The starting design was a 67-residue minibinder directed at an ArpU family phage packaging/lysis transcriptional regulator from Enterococcus, and two of its helices lay against a site made of target helices and loops. The structures and binding outcomes described here all came from computation, with no experimental measurement behind them.

Target sequence: MLQFDYDKKQTQKNVKDFLRYGRKIRNMYQSSLSIRSSSNYSLAPSYGNGGHSDRVERAAMIRIEAQEEWKEIEAALNLMNDPNKTIIKQKFLSSDIPSDIECYMEMGLSSSAYYRLVPKALEEFAFCYRGGELVAWTY

Starting binder: MITPKELHEGAKEAWQIIEDKKKEGEKYIEENYSSKEAKEKALKELNKYVKEQKKGLIKGVKEALSQ

On the binder's first helix, P4 and K5 rested against target Y139, and L7 against W137. Binder H8 lay against both of those aromatic residues and hydrogen-bonded to each, while W15 covered target L79, R130 and G131. On the second helix, K51 hydrogen-bonded to the backbone of target N78, and K54 and K55 leaned on L79. Binder I58, V61, K62 and L65 gathered around target F127, with I58 also reaching C128 and L65 reaching Y6 and W137.

Each design was compared with the best one so far, called the reference, which at first was the starting design.

The L65N design was expected to bind the target less tightly than the reference. Near the end of the second helix, the leucine had sat among the target's aromatic Y6, F127 and W137. With asparagine there, the binder could not be placed reliably. A small polar amide was probably a poor substitute for a hydrocarbon side chain among those rings.

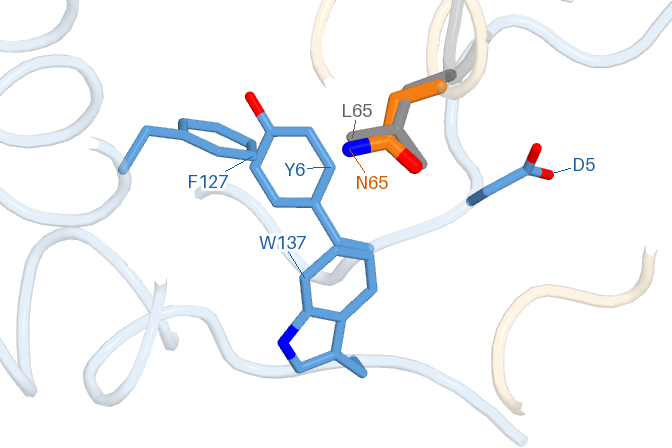
L65N laid onto the earlier design's pose beside target D5, Y6, F127 and W137, with the old side chain in gray, the new one in orange and target residues in blue. These views use one predicted model apiece and draw its polar contacts as dashes; the text follows the consensus of the predictions, so the two can differ.

The W15Y+S66M design was predicted to bind less avidly than the reference. Binder W15 had spanned target L79, R130 and G131, whereas S66 had only brushed Q3. The new complex was too uncertain for its contacts to be read. Tyrosine's smaller ring may have covered that surface less well, but the two replacements were not tested apart.

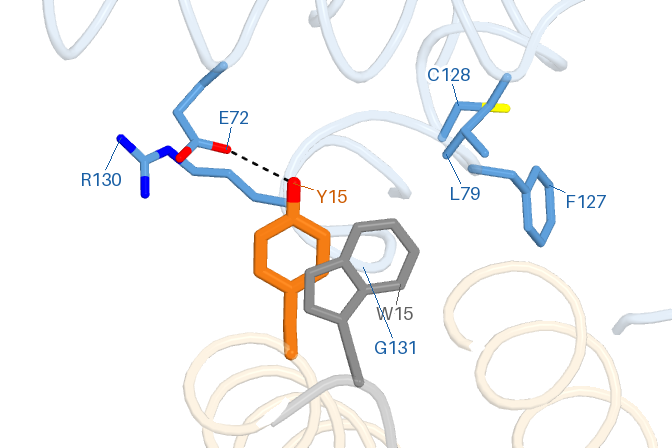
W15Y shown with target E72, L79, F127, C128, R130 and G131.

By the model's reckoning, P4A+K62L made a stronger binder than the reference. Both positions kept their partners: A4 lay against target Y139 as the proline had, and L62 took over the lysine's contact with F127. Leucine plausibly offered the phenyl ring a more fully nonpolar neighbor, though either replacement could have supplied the gain. Both were carried forward in the new reference.

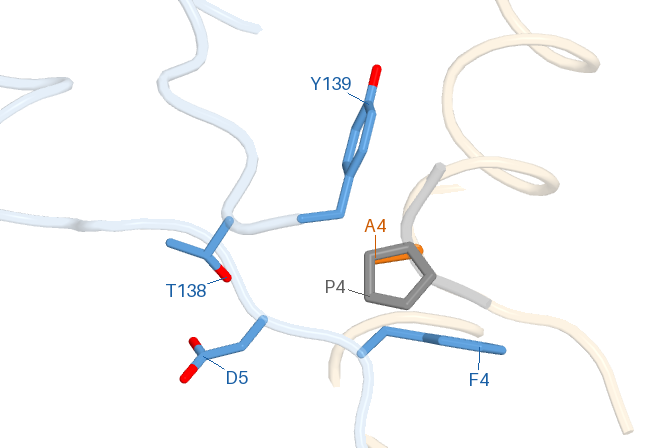
P4A shown with target F4, D5, T138 and Y139.

For this binder, K12L was predicted to hinder binding. The lysine, on the first helix, had made no consistent contact with the target, and the leucine only grazed R130 and G131. The replacement may have traded a well-solvated charge for a hydrophobic group with little to bury itself against. It was not kept.

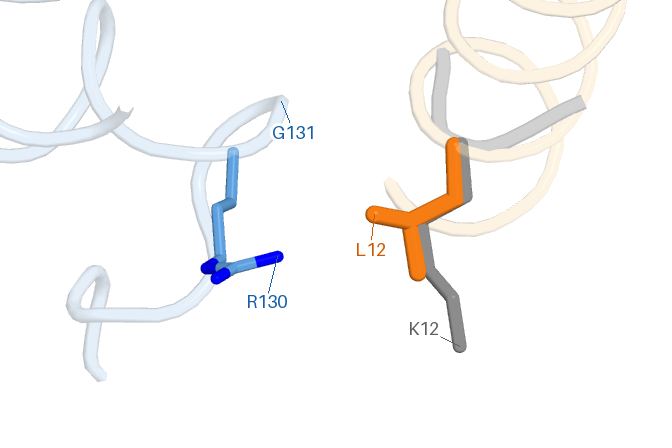
K12L shown with target R130 and G131.

With H8R, the binder's computed hold on the target became much looser. The histidine had combined close contact and hydrogen bonding with both target W137 and Y139, and the arginine design had no dependable placement. A compact ring with polar nitrogens seemed to suit this aromatic pair better than a long, flexible, charged chain.

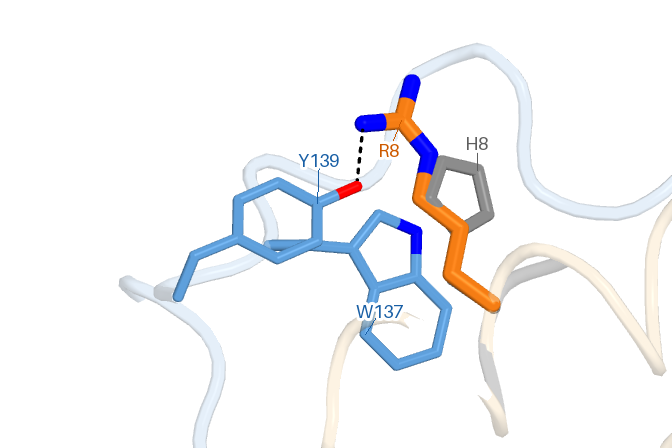
H8R shown with target W137 and Y139.

The K51E design was expected to bind more tightly than the reference. On the second helix, the lysine's hydrogen bond to the backbone of target N78 gave way to a contact between the glutamate and L79. That exchange did not obviously explain the gain, but it suggested that the hydrogen bond was dispensable. K51E joined P4A and K62L in the reference.

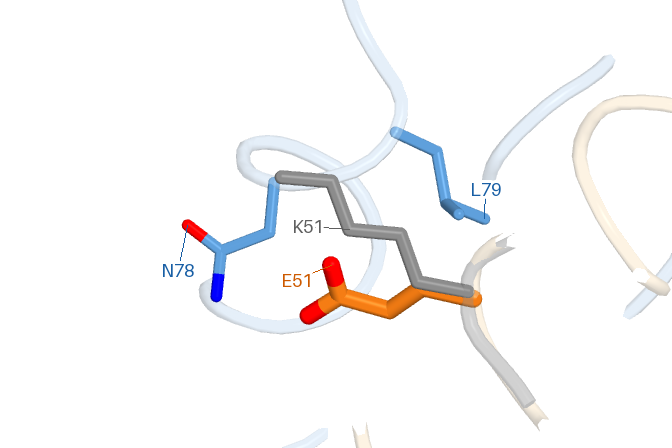
K51E shown with target N78 and L79.

The K54S design was predicted to bind far less avidly than the reference. Binder K54 had lain against target L79, and with serine the model no longer settled on a trustworthy arrangement. Lysine has a stretch of methylene groups that can serve as a hydrophobic surface. Serine probably could not reach the leucine, and it also favors a helix less.

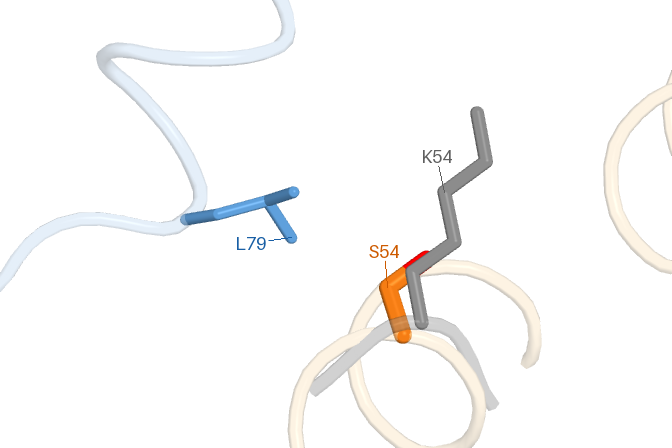
K54S shown with target L79.

By the model's reckoning, A64P made a much weaker binder than the reference. The alanine had only skimmed target F4, so there was little direct contact to lose, yet the position of the proline design on the target was unresolved. Proline lacks the amide hydrogen needed within a helix, and it may have distorted the turn carrying the neighboring binder residue L65.

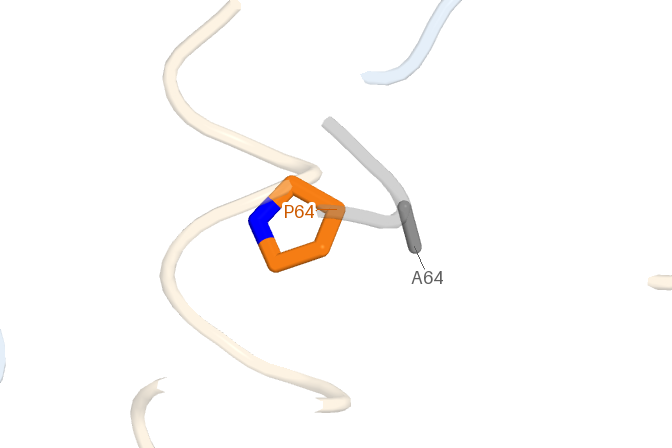
A64P, with no target residue near enough to be drawn.

For this binder, H8R+E51N was predicted to hinder binding severely. R8 still lay against target W137 and Y139 and hydrogen-bonded to Y139, but the histidine's hydrogen bond to W137 was gone. N51 touched target L79 as the glutamate had. Elsewhere, binder I58 lost contact with L79, and binder E19 no longer sat near the like-charged target E72. Any relief of that repulsion was apparently not enough. The earlier H8R result cast suspicion on the arginine, although this design could not separate the two replacements.

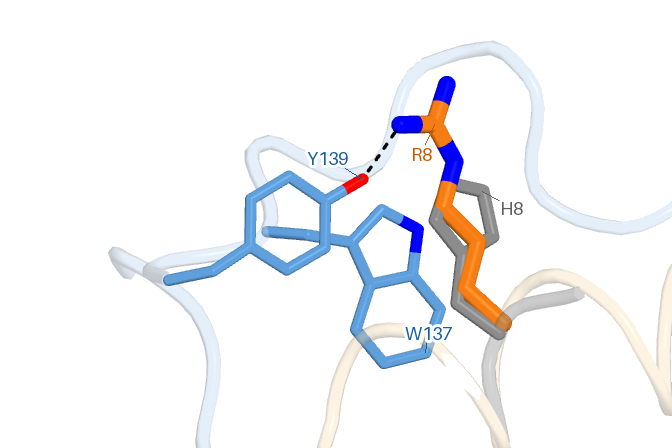
H8R, from the H8R+E51N design, shown with target W137 and Y139.

When H8R was made alone, now in the reference carrying E51, the computed hold on the target was again much looser. The arginine touched target W137 and hydrogen-bonded to Y139, but it lacked the histidine's hydrogen bond to W137 and its close fit against Y139. H8R was thus enough for a large predicted loss without E51N, and the histidine stayed.

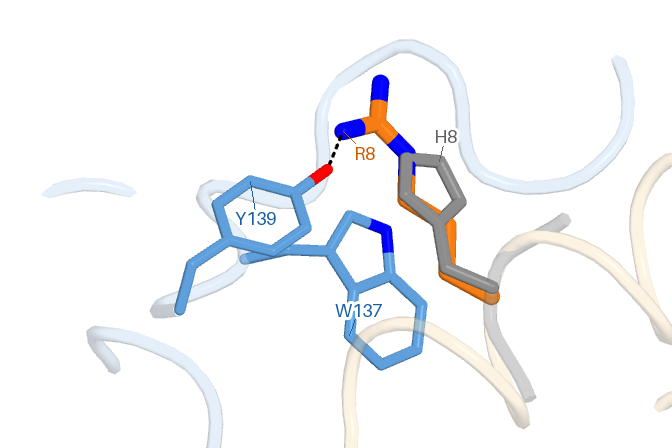
H8R as a single replacement, shown with target W137 and Y139.

The M1H+L62E design was expected to bind far less tightly than the reference. Binder M1, in the loop at the start of the chain, had made only glancing contact with target L2, while L62 had rested on F127. No reliable pose emerged. Position 62 had accommodated both lysine and leucine, so a carboxylate against the phenyl ring was a plausible cause, but a contribution from M1H could not be excluded.

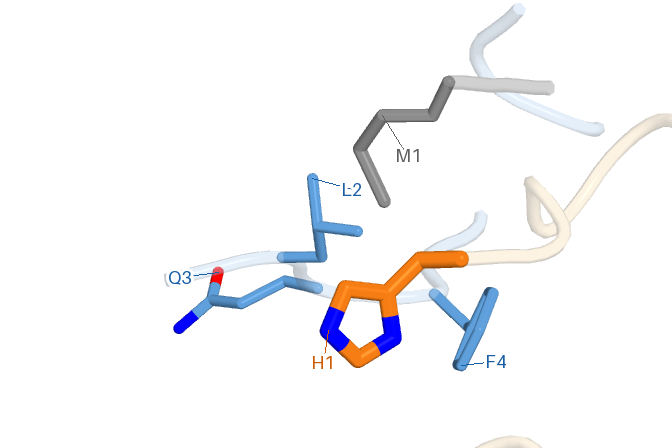
M1H laid onto the earlier design's pose beside target L2, Q3 and F4.

The K55E design was predicted to bind far less avidly than the reference. The lysine had leaned on target L79, whereas the glutamate merely brushed N78 and L79. Binder I58 also lost its contact with target F127, and binder E19 was no longer close to target E72. The shorter, acidic side chain may have seated the second helix less well. The same replacement that had been favored at position 51 was therefore disfavored one turn away.

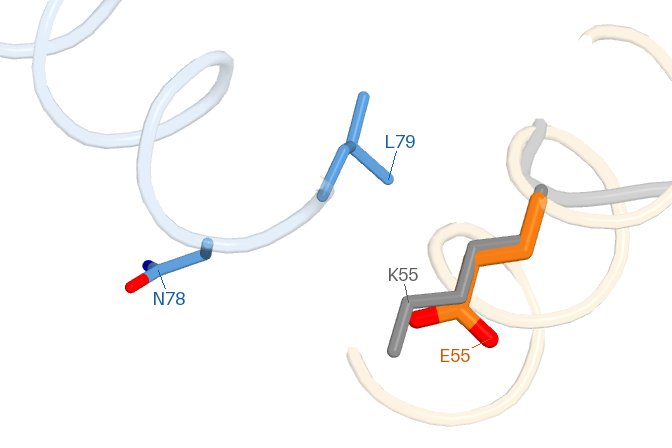
K55E shown with target N78 and L79.

By the model's reckoning, A4S+L65H made a much weaker binder than the reference. In the reference, A4 made only light contact with target F4, W137 and Y139, while L65 nestled among F4, Y6, F127 and W137. The doubly replaced binder could not be positioned with any certainty. As with L65N, a polar group in that aromatic cluster was the likelier problem, though its effect was not isolated from that of A4S.

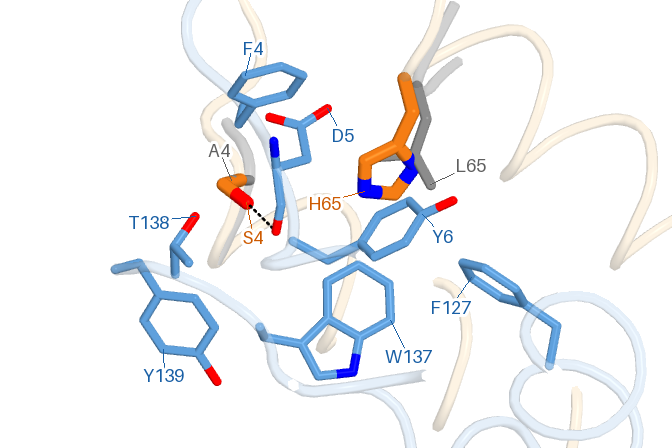
L65H and A4S shown with target F4, D5, Y6, F127, W137, T138 and Y139.

For this binder, K55N was predicted to hinder binding severely. The lysine's contact with target L79 dwindled to a slight touch with asparagine. Since a neutral amide fared badly just as glutamate had, added negative charge was unlikely to be the whole explanation at this position. Both replacements shortened the side chain and removed its positive charge, and either feature may have mattered.

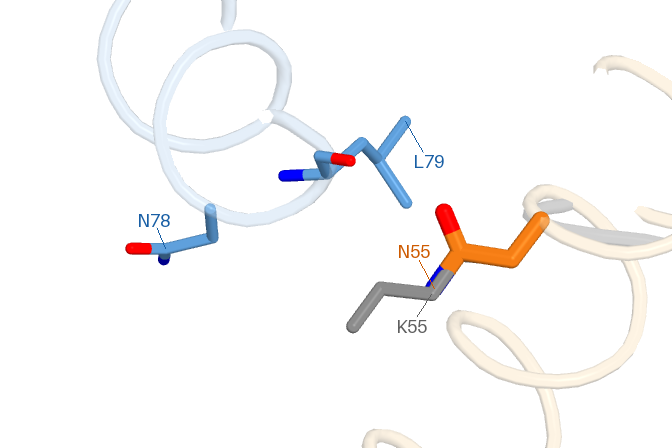
K55N shown with target N78 and L79.

With A11M, the binder's computed hold on the target became tighter. The alanine, on the first helix between H8 and W15, had made no lasting contact. Methionine reached target F127 and the loop residues G131 and G132. Glycines leave the backbone accessible, and a flexible nonpolar side chain probably filled unused space between them and the phenyl ring. Unlike the leucine tried next door at position 12, it found a substantial surface to cover. A11M was carried into the reference.

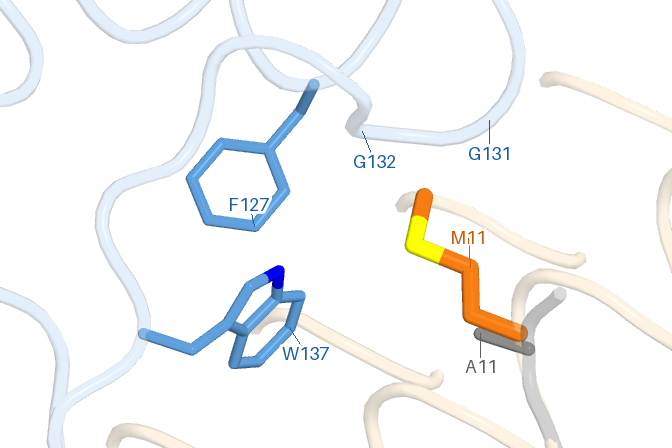
A11M shown with target F127, G131, G132 and W137.

The L7I design was expected to bind more tightly than the reference. Isoleucine lay against target W137, just as leucine had. Branching closer to the backbone may have matched the indole ring better, but the contacts alone did not account for the improvement. L7I was kept.

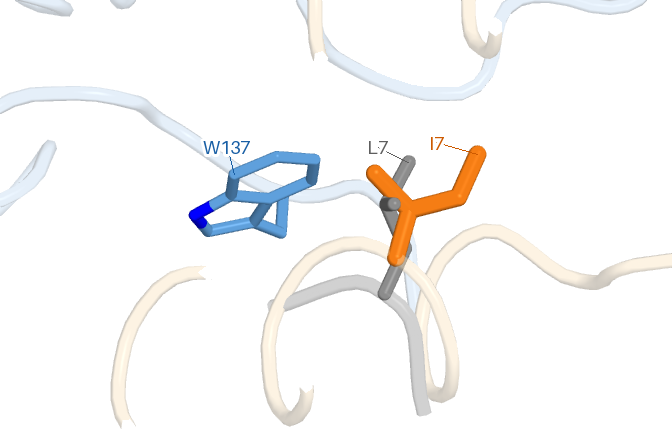
L7I shown with target W137.

The best design overall carried P4A+L7I+A11M+K51E+K62L. It was predicted to bind far better than the starting design, and its interface was modelled with confidence.

Final binder: MITAKEIHEGMKEAWQIIEDKKKEGEKYIEENYSSKEAKEKALKELNKYVEEQKKGLIKGVLEALSQ

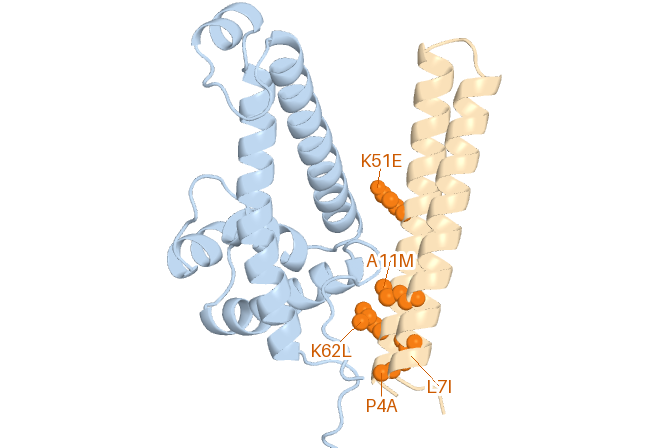
The whole final complex, with the target in pale blue, the binder in pale orange and the side chains that differ from the start as orange spheres.

Taken together, the predictions favored nonpolar coverage of the target's aromatic residues. Binder I58, V61, L62 and L65 surrounded target F127, with L65 also meeting D5, Y6 and W137, and methionine at position 11 extended the coverage to G131 and G132. At target W137 and Y139, they favored histidine at binder position 8, which both fitted against the pair and hydrogen-bonded to it, with isoleucine at 7 beside W137. Binder K5 against Y139 and A4 against D5 completed that edge. Around target L79, they favored the long lysine side chains at 54 and 55, glutamate over lysine at 51, and the retained tryptophan at 15, which also covered R130 and G131.

The predictions argued against arginine at binder position 8, shorter polar residues at 54 or 55, asparagine at 65, proline at 64 and leucine at the peripheral position 12. Tyrosine at 15, glutamate at 62 and histidine at 65 also looked unfavorable, with the caution that each was tried only alongside another replacement.